The target is a polyketide cyclase from Actinomycetota.

Target sequence: MAADSQDGADRIVRAKRTISAPAARIFELIADPAKQPDWDGNDNLAEAAEGQRVRSVGDVFTMTITKGVDRANEAVEFAEGELIAWRPSVPGEPAPGHLWRWEIADLGDGTCDVIHTYDWTDLTDTARMERAAATTSEWLERSIDRLAAVAER

Starting minibinder: RRSRAIIVHSARRRLRAGEDPAPIIEGLRLLADRSPADRAYLRLFIEDLGERMFSPEILARLRRVLE

Backbone model:
């Protein structure tokens, strides 16, 4: 099938920008789920309880999305100040395999390059693939731009 | 199995710190050969950050990994 012949690049959606803030400040805004709704650019994240700051691979946080349902998010990549990624799932169900990633490269001049990624190369649920394919870089750009606005205050 | 992003960020940090590039670049070659998705991730990472983060020599060697 056509999906089996792809090299994977078109299943990695990215946005990048430079943010004029310390890496630690940017990372904290992302790694603490309670702060994510404040900079979410897509009116998608409603709230997360305090005390869920991700500190290592295997940590799970719950986020309530604006539709009023919960998502569980398991951290699968983590390097403090540089990298965090999680796989969302319906609570109590296995993750379908897609992930969200944030990467921060400190440029040494008071700015960081920040990369946001939606990676669905490991997605196995064919019913979700249409929704995954509809995720655009513009969707990611809205969040990274709002993150920058908050981080740069 | 180690995450592609963890491997690349570790390599980035080590190359910027001035560690011997030969074994680091070989590790990235092995990553690129592991799967098409790993190769695609490395390619995008180099395109996004390579010139800001690496000398022209190191960047040229990284690009050859993908050839």
């Amino acid at each position: 099938m056509a999906a089996d012949s792809q090299d994977g690049a078109d299943r990695i959606v990215r946005a990048k920008r430079t943010i004029s803030a310390p890496a630690a400040r940017i990372f904290e805004l992302i790694a603490d789920p309670a702060k994510q709704p404040d900079w979410d650019g897509n009116d998608n994240l409603a709230e997360a309880a305090e005390g869920q700051r991700v500190r290592s691979v295997g940590d799970v946080f719950t986020m309530t999305i604006t539709k009023g349902v919960d998502r569980a998010n398991e951290a699968v990549e983590f390097a403090e100040g540089e990298l965090i990624a999680w796989r969302p799932s319906v609570p109590g169900e296995p993750a379908p395999g897609h992930l969200w990633r944030w990467e921060i490269a400190d440029l040494g001049d008071g700015t960081c390059d920040v990369i946001h990624t939606y990676d669905w190369t490991d997605l196995t649920d064919t019913a979700r693939m249409e929704r995954a394919a509809a995720t655009t870089s513009e969707w990611l750009e809205r969040s990274i731009d709002r993150l920058a606005a908050v981080a740069e205050r | 199995r180690r995450s592609r992003a963890i491997i690349v960020h570790s390599a980035r940090r080590r190359l910027r710190a001035g560690e011997d590039p030969a074994p680091i670049i070989e590790g990235l070659r092995l990553l690129a050969d592991r799967s098409p998705a790993d190769r695609a991730y490395l390619r995008l990472f180099i395109e996004d950050l390579g010139e800001r983060m690496f000398s022209p020599e190191i960047l040229a060697r990284l690009r050859r990994v993908l050839e």

All structures and binding changes here are computed predictions, not measurements.

The binder's D48, in its third helix, forms a salt bridge with target R14, makes a backbone hydrogen bond to K16 and rests against K16 and I115. Is the D48R mutant predicted to be a tighter or a looser binder? Looser, so the starting design remains the parent sequence. The mutant cannot be placed reliably, but arginine probably brings repulsion beside those two positive target residues.

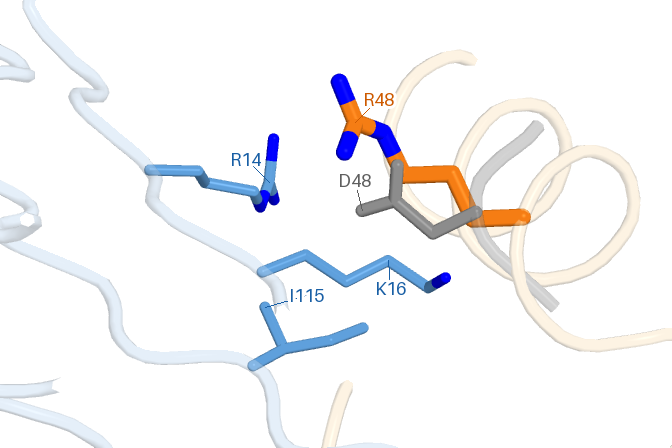
D48R beside target R14, K16 and I115, with the old side chain gray, the new one orange and the target's residues blue. Only one of the repeated predictions is pictured each time, with dashes for its possible hydrogen bonds; some don't hold up in repeat predictions, and the text doesn't count them.

Next door, the binder's L49 touches target A105, D113 and I115. Does L49F push predicted affinity up or down? Up, and this mutant becomes the parent sequence. Phenylalanine keeps those contacts and reaches target E103, while binder R52 picks up target D113. The larger ring seems to fill this patch more completely.

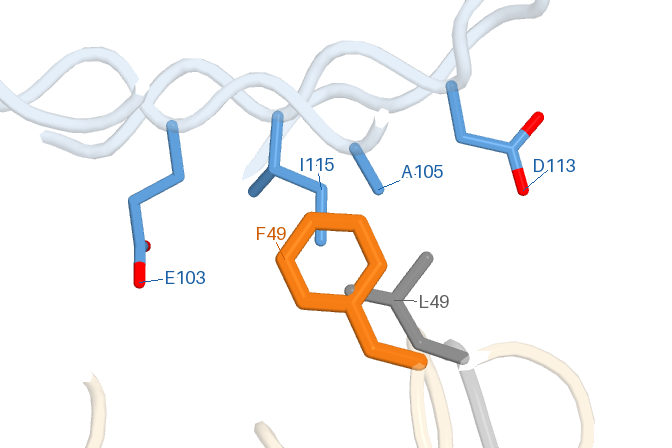
L49F with target E103, A105, D113 and I115.

On the same helix, binder A40 touches target A9, and binder D48 pairs with target R14. Is binding expected to improve with A40R and D48V together? No, it gets worse. The arginine gains a salt bridge and a backbone hydrogen bond with target D7, but valine gives up the bonds to target R14 and K16, and binder R4 loses its bridge to target D119. The losses may outweigh the gains, though neither substitution can be blamed alone.

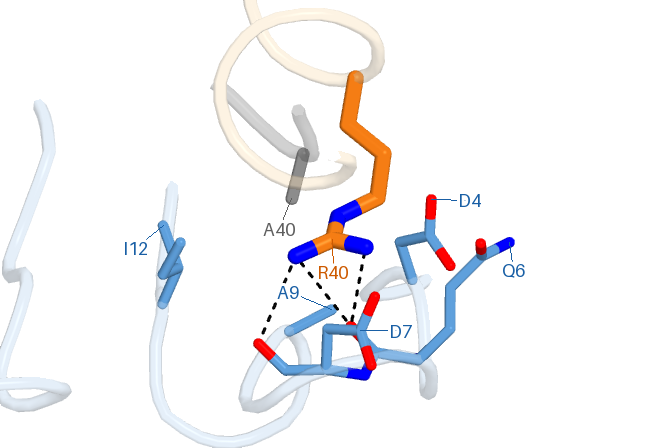
A40R near target D7, A9 and I12.

The binder's F49 covers the patch around target A105, a residue that binder M53 also touches. Should a mutant with F49L and M53R keep, gain or lose binding? It is predicted to keep about the same binding, and the parent sequence stays. Neither new residue holds a lasting contact, but binder E51 gains a salt bridge to target K16, which may compensate.

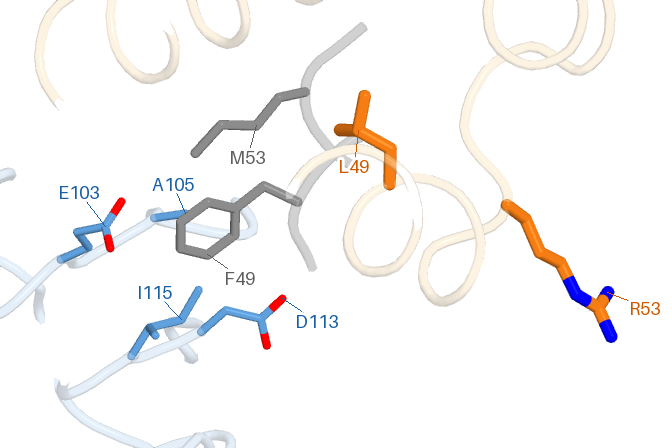
F49L and M53R with target E103, A105, D113 and I115.

In the binder's first helix, H9 lies against target L83 and hydrogen-bonds to E103, which binder F49 also reaches. Are H9Y and F49D together predicted to strengthen binding? No, they appear to weaken it. Tyrosine bonds to target E82 instead, and aspartate trades the ring's packing for salt bridges with target R14 and K16. These polar links seem a poor exchange, although the two effects cannot be separated.

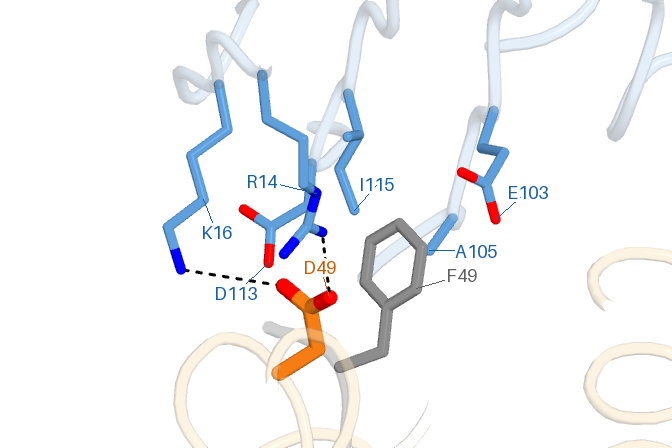
F49D among target R14, K16, E103, A105, D113 and I115.

Back in the third helix, binder M53 leans on target A105. Does M53L affect modelled binding? It seems to: binding improves, and the substitution joins the parent sequence. Leucine touches the same alanine, while binder R12 gains contact with target E82 and a hydrogen bond to the I104 backbone. Binder A37 and A40 lose contacts. The less flexible leucine may seat the binder a little differently.

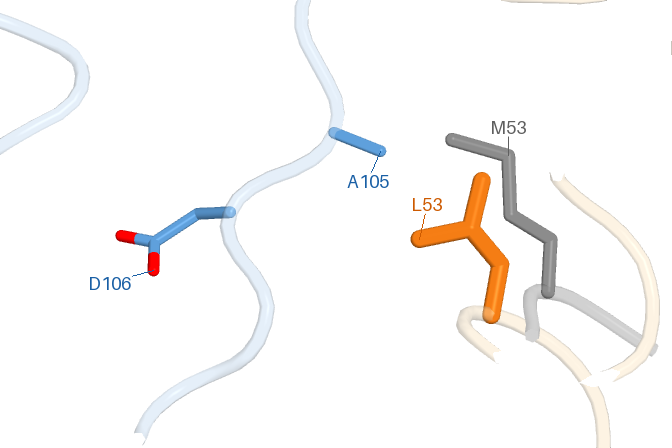
M53L beside target A105 and D106.

The ring of binder F49 lies across target E103, A105, D113 and I115. Relative to the parent sequence, is F49Y tighter or looser? Far looser, by prediction. No dependable bound structure emerges, so it is only an inference that the patch cannot accommodate the added hydroxyl.

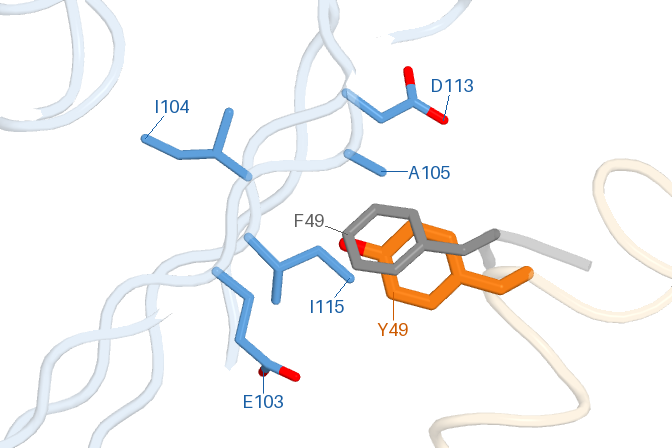
F49Y with target E103, I104, A105, D113 and I115.

Would replacing that same ring with an acid, F49E, move computed affinity up or down? Down. Glutamate keeps only the packing against target I115 and sits near the like-charged E103, which loses its hydrogen bond with binder H9. Repulsion and reduced nonpolar contact are both plausible causes.

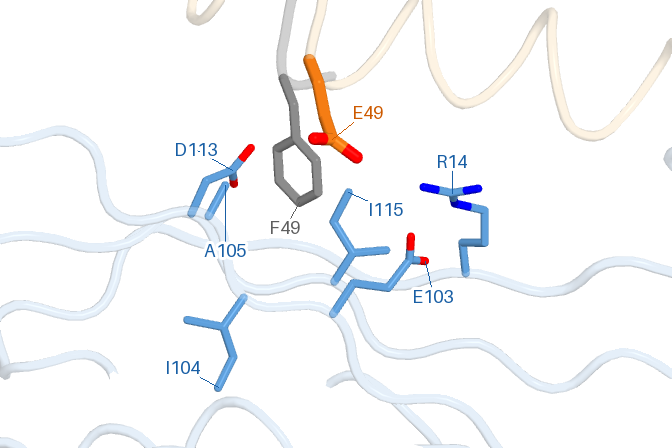
F49E among target R14, E103, A105, D113 and I115.

In the current parent sequence, binder A40 has no consistent partner on the target. Is predicted binding better with A40Q? No, about the same, and alanine stays. Glutamine finds no regular partner either. Binder R12 loses its packing on target E82 and its bond to I104, apparently at little cost.

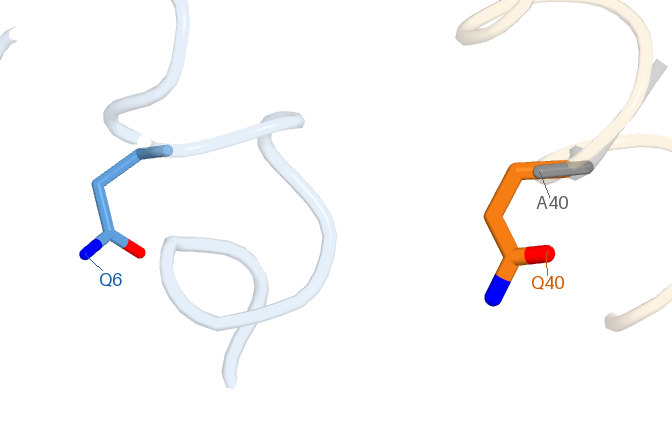
A40Q near target Q6.

F49D, this time alone, puts a short acid where the binder's ring spans target E103, A105, D113 and I115. Is this mutant expected to keep, gain or lose binding? It is likely to lose a great deal. Its placement is uncertain, but a negative charge seems ill suited to a nonpolar patch flanked by two acids.

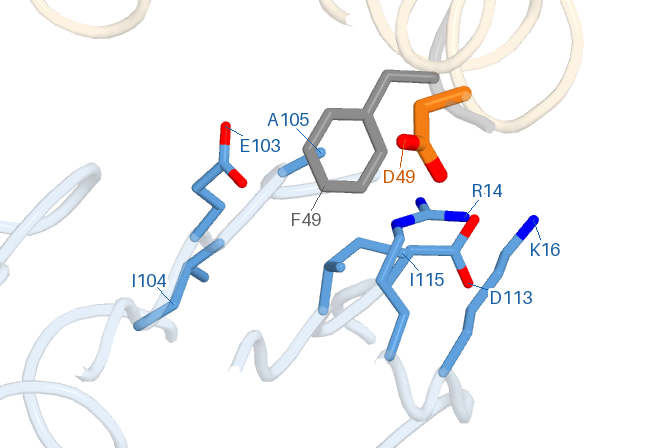
F49D laid onto the parent sequence's pose, near target R14, K16, E103, D113 and I115.

Binder H9 now nestles among target E82, L83 and E103, hydrogen-bonding to E103. Is the H9K mutant predicted to bind more strongly? No, much more weakly, and there is no trustworthy structure to inspect. Lysine's charge looks appropriate beside two glutamates, so histidine's compact shape and bonding geometry may matter more.

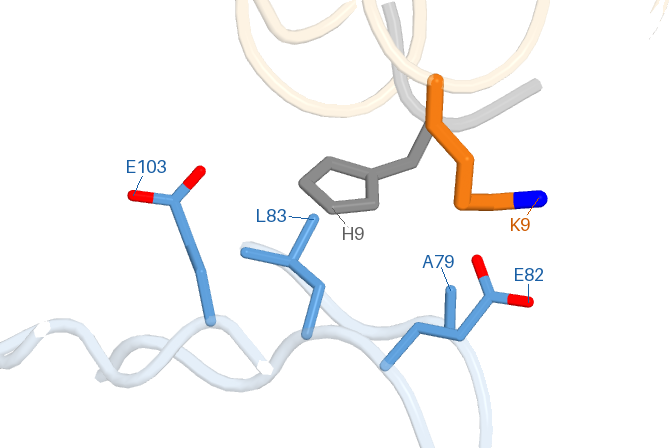
H9K with target A79, E82, L83 and E103.

Binder D48 still engages target R14, K16 and I115, while binder L53 touches target A105. Do D48R and L53Y together affect predicted binding? They do: it weakens sharply. The model settles on no clear arrangement. D48R was already unfavorable alone, probably through charge repulsion, and the bulky tyrosine's share is unknown.

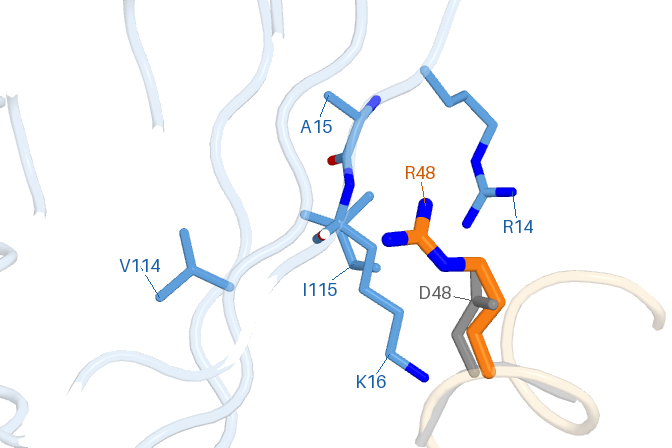
D48R laid onto the parent sequence's pose, near target R14, K16 and I115.

In a loop near the binder's N-terminus, S3 hydrogen-bonds to target E77. Does S3H make the modelled complex tighter or looser? Much looser. Histidine touches target V76 and E77, and binder A5 also reaches that glutamate, but the hydrogen bond is gone. A small hydroxyl may fit best here, though the contacts hardly explain so large a drop.

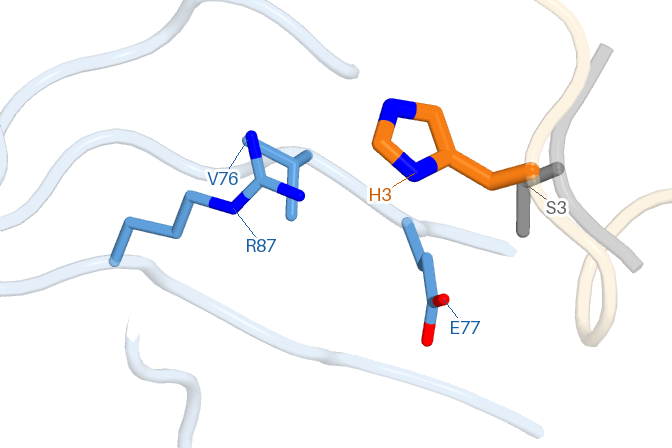
S3H beside target V76, E77 and R87.

From the third helix, binder Y41 rests against target E103 and hydrogen-bonds to it. Does Y41L send predicted affinity up or down? Down, by a wide margin. The new contacts cannot be read with confidence, but leucine's side chain has no way to make that bond.

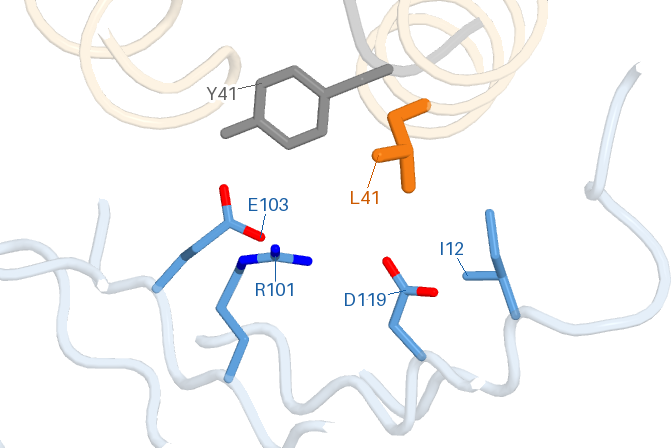
Y41L with target I12, R101, E103 and D119.

Is the binder expected to do better than the parent sequence with Y41I, which swaps the same partner of target E103 for isoleucine? No, far worse, again without a reliable bound position. Two aliphatic replacements now suggest that the site needs tyrosine's hydroxyl, its ring or both.

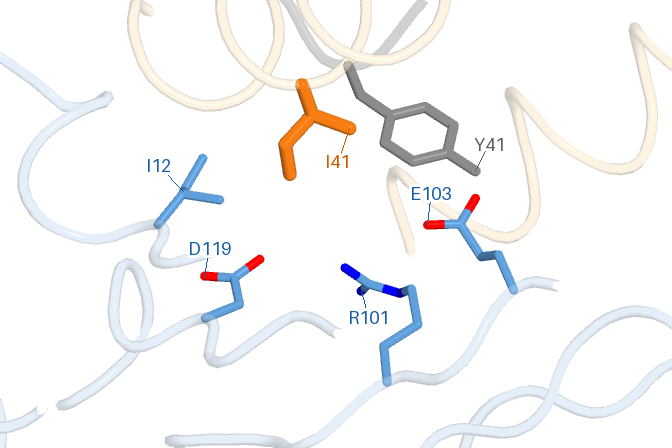
Y41I with target I12, R101, E103 and D119.

Farther along that helix, binder L44 touches target R14, and binder R52 lies against target L107 while forming a salt bridge with D113. Should L44M with R52E keep, gain or lose binding? The prediction is a large gain, and both enter the parent sequence. Methionine reaches target I12 as well as R14. Glutamate still touches target L107, but now sits against the like-charged D113. Elsewhere, binder R4 and A37 gain contacts with target T121, and binder A40 with target A9, while binder R13 loses a bridge to target E82. Better overall packing may outweigh the less favorable charges, but neither substitution was tested alone.

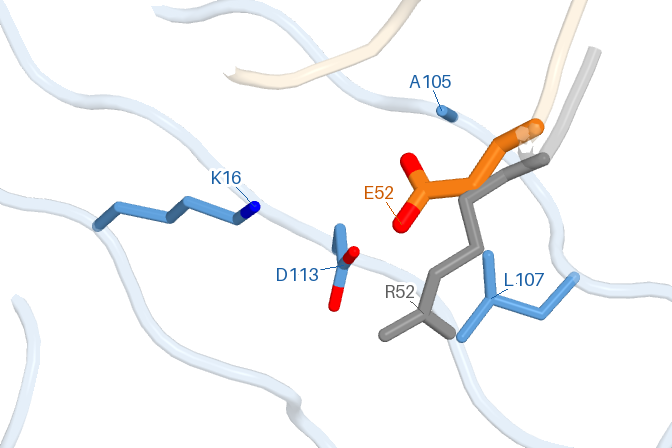
R52E near target K16, A105, L107 and D113.

In this parent sequence, binder F49 touches target I104 as well as E103, A105, D113 and I115. Is F49Y predicted to bind more strongly in this setting? No, far more weakly. Tyrosine retains only target A105 and I115. Binder D48 gains a salt bridge to target K16, but binder R12 lets go of target E82 and I104. The hydroxyl may displace the ring and disturb the neighboring helix's contacts.

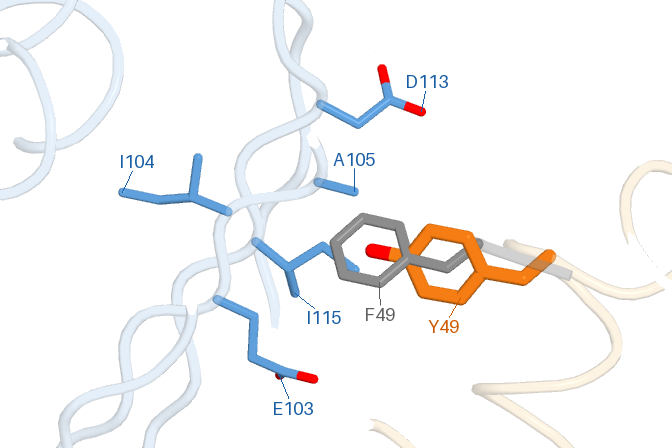
F49Y among target E103, I104, A105, D113 and I115.

The best design overall carries L44M, L49F, R52E and M53L. It is predicted to bind far better than the starting design, with a confidently modelled interface.

Final sequence: RRSRAIIVHSARRRLRAGEDPAPIIEGLRLLADRSPADRAYLRMFIEDFGEELFSPEILARLRRVLE

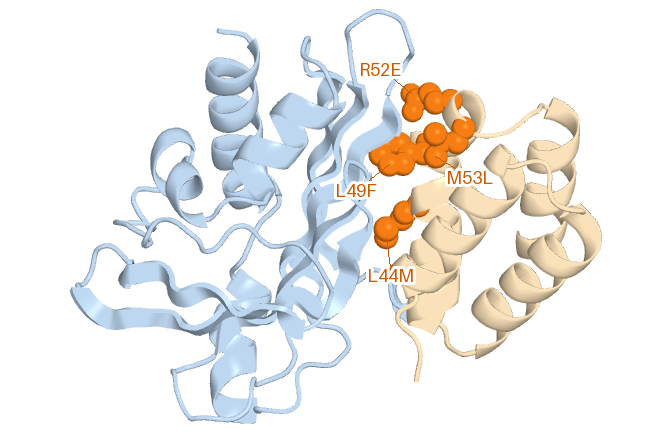
The final complex, with the target pale blue, the binder pale orange and the side chains that differ from the start as orange spheres.

The predictions favor a binder whose third helix lays nonpolar side chains along the target's strands. Phenylalanine suits binder position 49, over target A105 and I115, and leucine suits position 53 beside it. Methionine at 44, reaching target I12, and glutamate at 52 are supported only as a pair.

Around that packing, the predictions favor keeping specific polar partners: binder H9 and Y41 for target E103, binder S3 for target E77, and the acidic binder D48 for target R14 and K16. The binder's first-helix arginines also form salt bridges with target E82 and D119, though they were never varied. Binder position 40 tolerates glutamine without apparent benefit. The changes to avoid in the binder are tyrosine or an acid at 49, arginine at 48, lysine at 9, histidine at 3, and leucine or isoleucine at 41.